# Mutating a nanobody against an ArsR-family regulator from Alicyclobacillus

The target is an ArsR-family transcriptional regulator from Alicyclobacillus, or possibly one domain of it: MNSRAKDTVQGTAWDGLAVLCERQRLRIVEALSNGERCAAELSATLGIRQNTLSHHIKVLRDYELIRVRRDPDDQRWLYYSINEAKLRRLGHTLMRLADNARSAEETVERPKAATT

The starting binder is a 114-residue nanobody: QVQLQESGGGLVQAGGSLRLSCAASGSVSSKSSMGWYRQAPGKQREFVAISFNGIAFYAGSVKGRFTISRDNAKNTVYLQMNSLEPEDTAVYYCNVSGKRSRYWGQGTQVTVSA

Folding the sequences together gives this model.
Amino acid sequence: MNSRAKDTVQGTAWDGLAVLCERQRLRIVEALSNGERCAAELSATLGIRQNTLSHHIKVLRDYELIRVRRDPDDQRWLYYSINEAKLRRLGHTLMRLADNARSAEETVERPKAATT
Amino acid sequence: QVQLQESGGGLVQAGGSLRLSCAASGSVSSKSSMGWYRQAPGKQREFVAISFNGIAFYAGSVKGRFTISRDNAKNTVYLQMNSLEPEDTAVYYCNVSGKRSRYWGQGTQVTVSA
């Protein structure tokens, strides 16, 4: 059975989107959108076991979807927060796909969404 | 910026109860998380409870025994601790967290004797 070929998900932007498409990682990113959290807080608020959460946190960190900082007084304590710039870049990737499809259909109609 | 003052700690026998209070001064959004953490000697600080968006969440080790509540008008968070065990002995810290910031109190000692 042929799994996905490398060339259907290529580049950093596609890897980031693929990482986000996992339900628990989306929940983690959403929880971080309102403020930084430590792993214990995420585990408690999302109902995710700590070892499962640790795996997802590592993936999110590796793809720079979240940032980490150490507590200044207890360096083993880590706080996670959203990487806004990275998320914006992923959002732009999705918008480019939508724009391409609109151009192919064609007629020039510029954005009502820009009025907001 | 935000200053936090804990109170209500002390010595109690196992099975007893204590109520911790934490008053915040400075600007604290009602959307900020307020919570309680604890640190026993020689151990890492650990999460106890958080109040966020009107909802309370707890570490597994205290669920059912501890209750966090929040009075936004007084900028105060409380931790009612029931059925205390010697393993609950720690310095308890109040915390307020924002988008990329976290403020801590000085801590209040809770000691549970067997």
């Amino acid at each position: 059975m042929n799994s996905r070929a490398k060339d259907t998900v290529q580049g950093t932007a596609w890897d980031g989107l693929a990482v986000l498409c996992e339900r628990q990682r989306l929940r983690i990113v959403e929880a971080l959108s309102n403020g930084e959290r430590c792993a214990a807080e995420l585990s408690a608020t999302l109902g995710i076991r700590q070892n499962t959460l640790s795996h997802h946190i590592k993936v999110l960190r590796d793809y720079e979807l979240i940032r980490v900082r150490r507590d200044p007084d207890d360096q083993r304590w880590l706080y996670y927060s959203i990487n806004e710039a990275k998320l914006r870049r992923l959002g732009h990737t999705l918008m480019r796909l939508a724009d391409n499809a609109r151009s192919a259909e064609e007629t020039v109609e510029r954005p009502k969404a820009a009025t907001t | 910026q935000v200053q936090l003052q804990e109170s209500g700690g002390g010595l109690v026998q196992a099975g007893g109860s204590l109520r911790l209070s934490c008053a915040a001064s400075g600007s604290v959004s009602s959307k900020s998380s307020m919570g309680w953490y604890r640190q026993a000697p020689g151990k890492q600080r650990e999460f106890v409870a958080i109040s966020f968006n009107g909802i309370a969440f707890y570490a597994g080790s205290v669920k059912g025994r501890f209750t966090i509540s929040r009075d936004n008008a007084k900028n105060t968070v409380y931790l009612q601790m029931n059925s205390l065990e010697p393993e609950d002995t720690a310095v308890y810290y109040c915390n307020v967290s924002g988008k990329r910031s976290r403020y801590w109190g000085q801590g209040t000692q809770v000691t549970v004797s067997a």

The site on the target takes in a loop from N34 to C38, a helical face carrying A40, E41, A44 and T45, and a strand-and-loop region that includes R69, D71, R76, W77 and Y79. Acidic E36 and E41 lie among arginines, aromatic rings and small side chains.

The nanobody, numbered sequentially rather than by an antibody scheme, starts out using all three CDRs and part of its framework. CDR3 runs along target E36, CDR2 touches the helix and N34, and S33 in CDR1 hydrogen bonds to target R37. Framework residues Y37 and F47 both meet target E41.

All structures and binding changes here are computed, with nothing measured in the lab. Each design is made from the best one so far, called the working design, and compared with it.

## N53Q and K99P

Binder N53 in CDR2 has no consistent target contact, while K99 in CDR3 makes a backbone-to-backbone hydrogen bond with target E36. The double mutant is a poorer predicted binder and is dropped.

It cannot be placed reliably on the target. Proline lacks a backbone NH and restricts the chain, which could disturb the pairing with E36, though N53Q may also contribute.

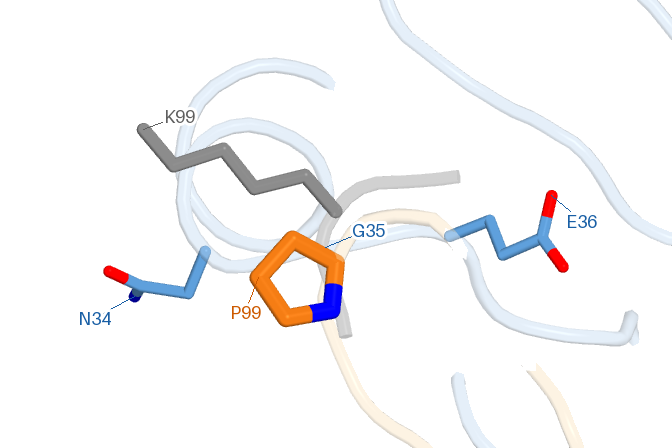
K99P beside target N34, G35 and E36, with the old side chain in gray, the new one in orange and target residues in blue. These views use one predicted model apiece and draw its polar contacts as dashes; the text counts only contacts that most of the models share.

## F57L and Y58L

Both positions are in CDR2. F57 rests on target A44 and T45, and Y58 only grazes A44. Replacing the two rings with leucine is predicted to weaken binding, so the starting sequence stays.

No dependable binding geometry emerges. Small helix residues leave a shallow surface that a flat ring may cover better than a branched chain, but this pair cannot show which ring matters.

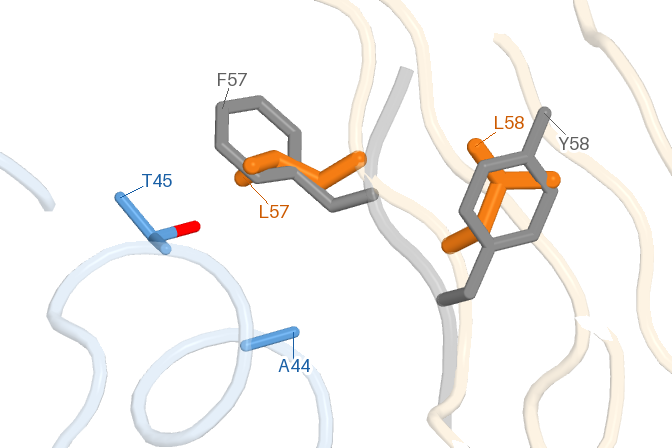
F57L and Y58L next to target A44 and T45.

## F52I and Y58F

Binder F52 in CDR2 lies against target N34, and Y58 has its glancing contact with A44. This combination is a better predicted binder and becomes the working design.

I52 now packs against target R37 instead of N34, while F58 still just brushes A44. Isoleucine may fit well along the hydrocarbon part of the arginine side chain. That is the visible change, but the loss of the hydroxyl at 58 could share the credit.

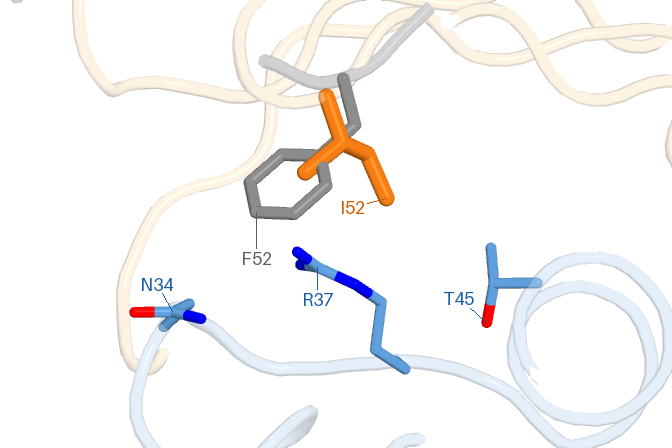
F52I with target N34, R37 and T45.

## R100S and R102Y

In CDR3, R100 sits near target R67, a like charge. R102 forms salt bridges with target E36 and E41 and leans on Y79, although it too has a positive neighbor in R69. Together the mutations are expected to hurt badly, and neither is kept.

The resulting complex is too uncertain to read contacts from. Tyrosine cannot pair charges with two glutamates, and that loss plausibly outweighs any relief from repulsion. R100S is not tested separately.

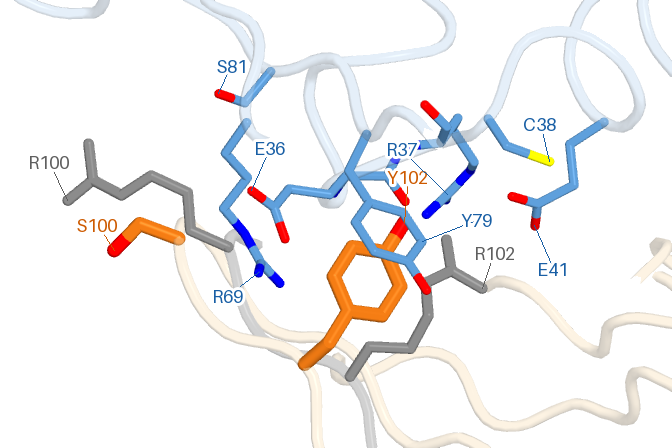
R102Y and R100S near target E36, E41, R69 and Y79.

## I50D and G98D

I50 in CDR2 packs against target E41, and G98 in CDR3 shares a backbone hydrogen bond with E36. Two aspartates here are predicted to diminish binding sharply, leaving the working design as it is.

There is no trustworthy pose. Each mutation puts a negative charge at a position that faces a glutamate, so repulsion is a reasonable guess. The pair also gives up a hydrophobic contact and a flexible glycine.

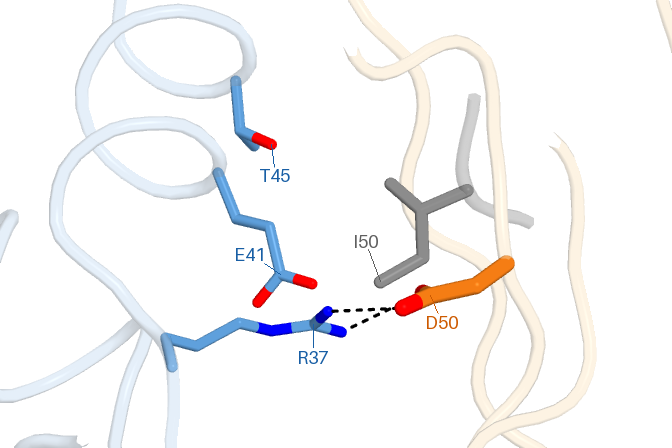
I50D alongside target R37, E41 and T45.

## F57L and R102Y

In the working design, binder F57 contacts target T45, and R102 bridges E36 and E41 while touching Y79. This variant is a far poorer predicted binder and is set aside.

Its position on the target is unresolved. R100 is intact this time, so the drop does not require R100S. Losing the salt bridges is again a likely cause, but the ring at 57 goes with them.

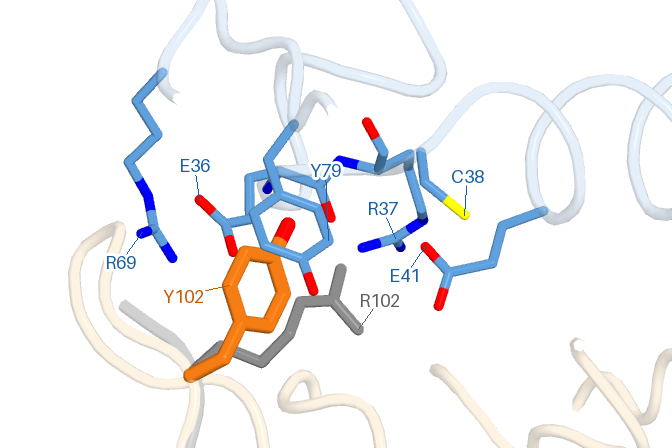
R102Y laid onto the earlier design's pose, among target E36, E41, R69 and Y79.

## S101G

S101 in CDR3 makes only marginal contact with target E36 and R69. Glycine leaves predicted binding about the same, and serine is retained.

G101 has no lasting contact, and the interface rearranges around it. Binder G98 and K99 lose their backbone bonds to E36, and F47 comes off E41. In exchange, binder S97 hydrogen bonds to the backbone of target E36 and, through its own backbone, to R37, while binder K31 settles against N34. The gains and losses seem to cancel.

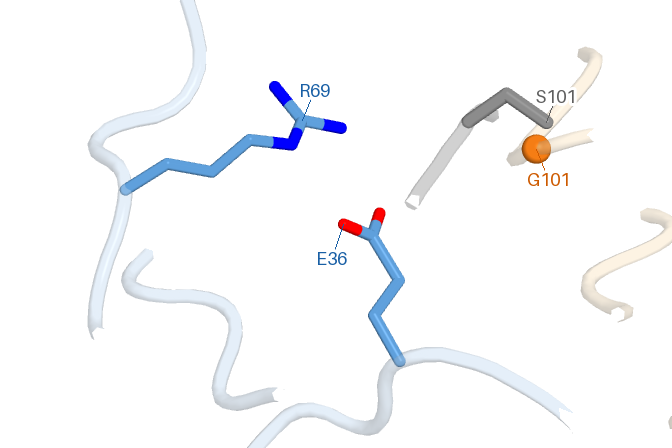
S101G near target E36 and R69.

## G98I

This mutation puts a branched side chain on the CDR3 glycine whose backbone bonds to target E36. It is expected to hurt binding and is not carried forward.

I98 makes no persistent target contact, although binder S97 and R102 pick up hydrogen bonds to the E36 backbone. Glycine can adopt backbone angles that other residues find costly, so the loop may depend on it for its preferred shape.

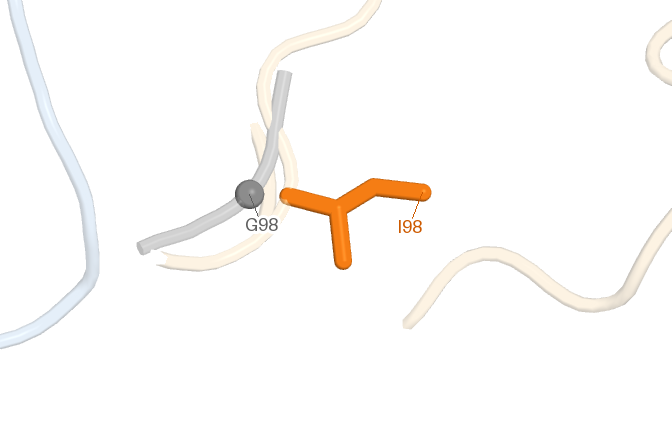
G98I, with no target residue close enough to be drawn.

## F57L and S101R

Binder F57 sits on target T45, and S101 lightly touches E36 and R69. Predicted binding weakens greatly with this pair, so the working design stands.

The nanobody finds no well-defined placement. An arginine at 101 could be attracted by E36 or repelled by R69, and its effect cannot be separated from that of losing the ring at 57.

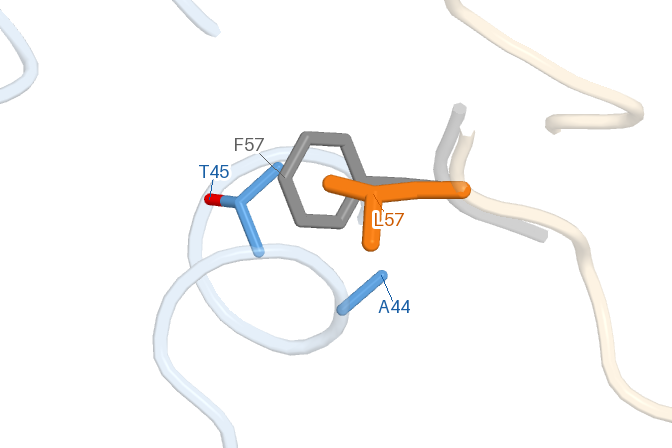
F57L beside target A44 and T45.

## F57L and S97A

Here the change to F57, which contacts target T45, comes with one at S97, a CDR3 residue that skims target E36 and R37. The result is a much poorer predicted binder, also discarded.

Again the pose is uncertain. S97A removes a hydroxyl with little direct contact, and every design containing L57 so far has lost ground. That casts suspicion on the leucine without isolating it.

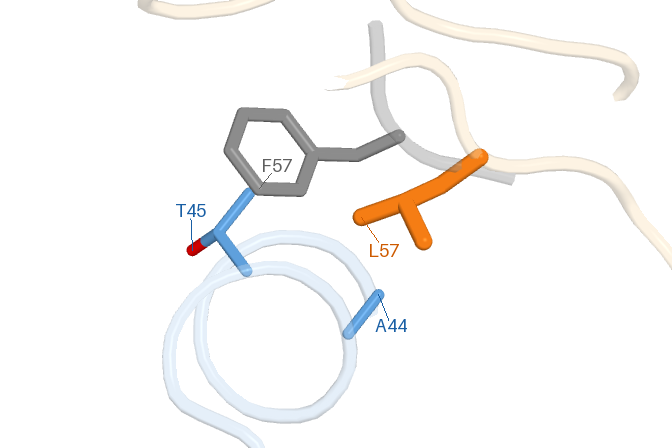
F57L facing the helix residues A44 and T45 of the target.

## F57Y

This adds a hydroxyl to the CDR2 ring lying on target T45. The mutation is predicted to strengthen binding, and Y57 joins I52 and F58 in the working design.

Y57 covers both A44 and T45. No new hydrogen bond appears, so the gain may come from the ring sitting more fully across the helix, with its polar tip tolerated there.

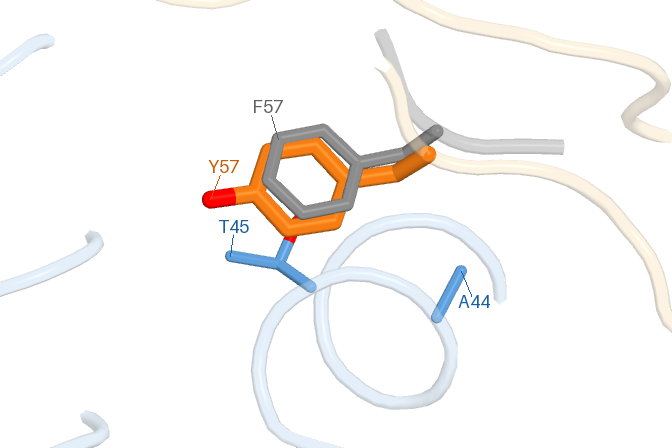
F57Y against target A44 and T45.

## G98A

Alanine adds just a methyl group to binder G98, the backbone partner of target E36. It is predicted to diminish binding severely, and glycine stays.

A98 barely reaches target G35 and E36, and the backbone bond is gone. Binder S97 gains a bond to the E36 backbone, but binder S33 loses its bond to R37. Since alanine fares worse than the larger isoleucine, loop conformation is a likelier explanation than bulk.

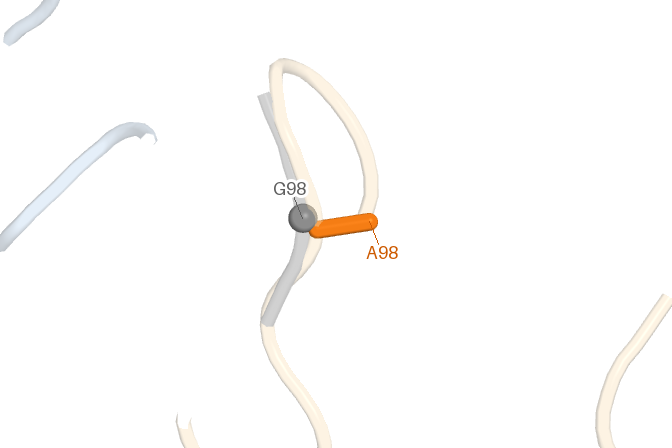
G98A, where no target residue lies near enough to be shown.

## S101D and R102P

Binder S101 is at the fringe of target E36 and R69, while R102 holds both glutamates and packs against Y79. These mutations are expected to hurt a great deal and are left behind.

No convincing complex is predicted. The pair removes the salt bridges, adds an acid near E36 and constrains CDR3 with a proline. Any of these could contribute.

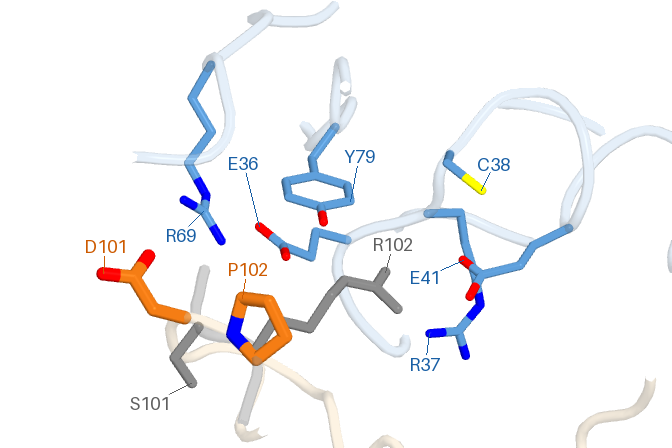
R102P and S101D laid onto the earlier design's pose, near target E36, E41, R69 and Y79.

## G98K

Now a long, positive side chain replaces G98, which pairs with the backbone of target E36. The variant is a poorer predicted binder, so the working design is unchanged.

K98 keeps the backbone bond but forms no salt bridge with the glutamate. The contacts do not explain the drop, though it fits the idea that this loop prefers glycine's freedom.

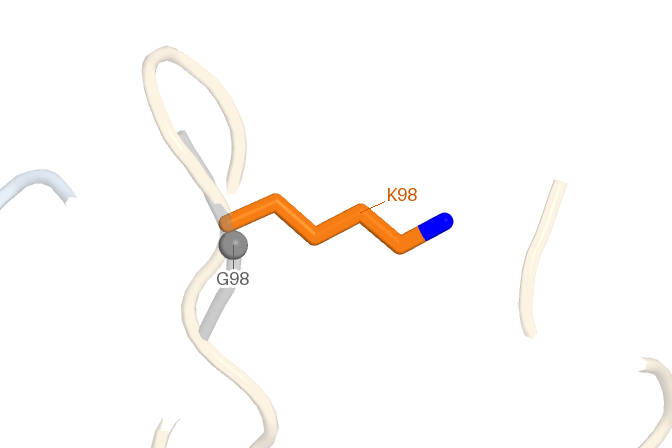
G98K, with no target residue within drawing range.

## Y57L

Binder Y57 spans target A44 and T45, and this time leucine is the only change. It is predicted to weaken binding drastically, and tyrosine is kept.

The binder no longer has a reliable pose. This isolates position 57 and suggests that a hydrophobic side chain is not enough: the helix appears to favor a broad aromatic face. It also makes the partners of F57L in earlier designs hard to judge.

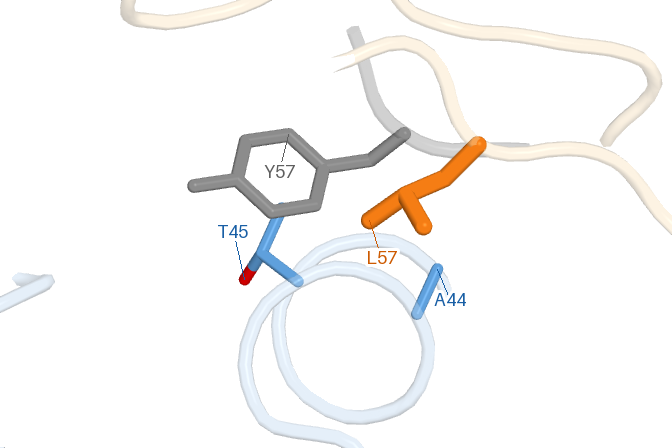
Y57L next to target A44 and T45.

## N95M and K99R

N95, at the base of CDR3, scarcely touches target E41, and K99 bonds to E36 through its backbone. The pair is predicted to boost binding and is adopted into the working design.

M95 remains marginal at E41, and R99 keeps the backbone bond. Elsewhere, binder Y37 stops packing on target E41, and binder R45 on W77. These contacts do not account for the gain, and neither mutation can be credited alone.

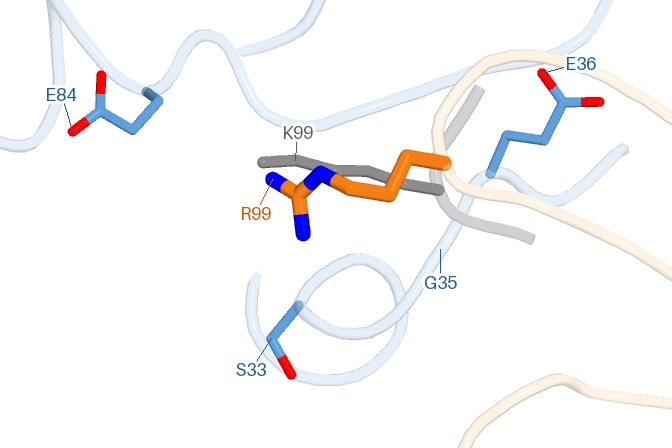
K99R with target S33, G35, E36 and E84.

## The best design

The best design carries F52I, F57Y, Y58F, N95M and K99R: QVQLQESGGGLVQAGGSLRLSCAASGSVSSKSSMGWYRQAPGKQREFVAISINGIAYFAGSVKGRFTISRDNAKNTVYLQMNSLEPEDTAVYYCMVSGRRSRYWGQGTQVTVSA

It is a far better predicted binder than the starting nanobody, though confidence in its modelled interface is only moderate.

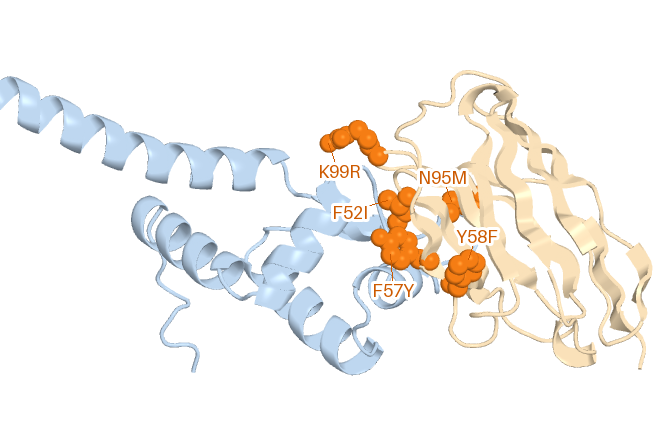
The whole final complex, with the target in pale blue, the binder in pale orange and the side chains that differ from the start as orange spheres.

## What this target wants from a binder

The predictions favor an aromatic ring at binder position 57 across target A44 and T45, with tyrosine ahead of phenylalanine. They also favor glycine at 98, where alanine, isoleucine and lysine each lower predicted binding. In the best design, G98 and R99 pair with the backbone of target E36, while the backbones of R100 and S101 bond to R69 and E36, respectively.

Arginine looks preferred at binder 102, where it bridges target E36 and E41 and rests on Y79. Every design replacing it is a far poorer predicted binder, although each carries a second mutation. I52, against target R37, is favored together with F58, as is M95 with R99.

Around these positions, binder F47 and I50 provide hydrophobic cover on the target helix, S33 bonds to target R37, and Y37 bonds to E41 and packs on W77. Binder Q44 meets target R76, and R45 forms a salt bridge with D71. Apart from I50, these supporting residues are never varied.

The predictions argue most directly against leucine at 57 and against replacing G98. On the weaker evidence of paired mutations, they also disfavor acids facing E36 or E41 and prolines at binder positions 99 and 102.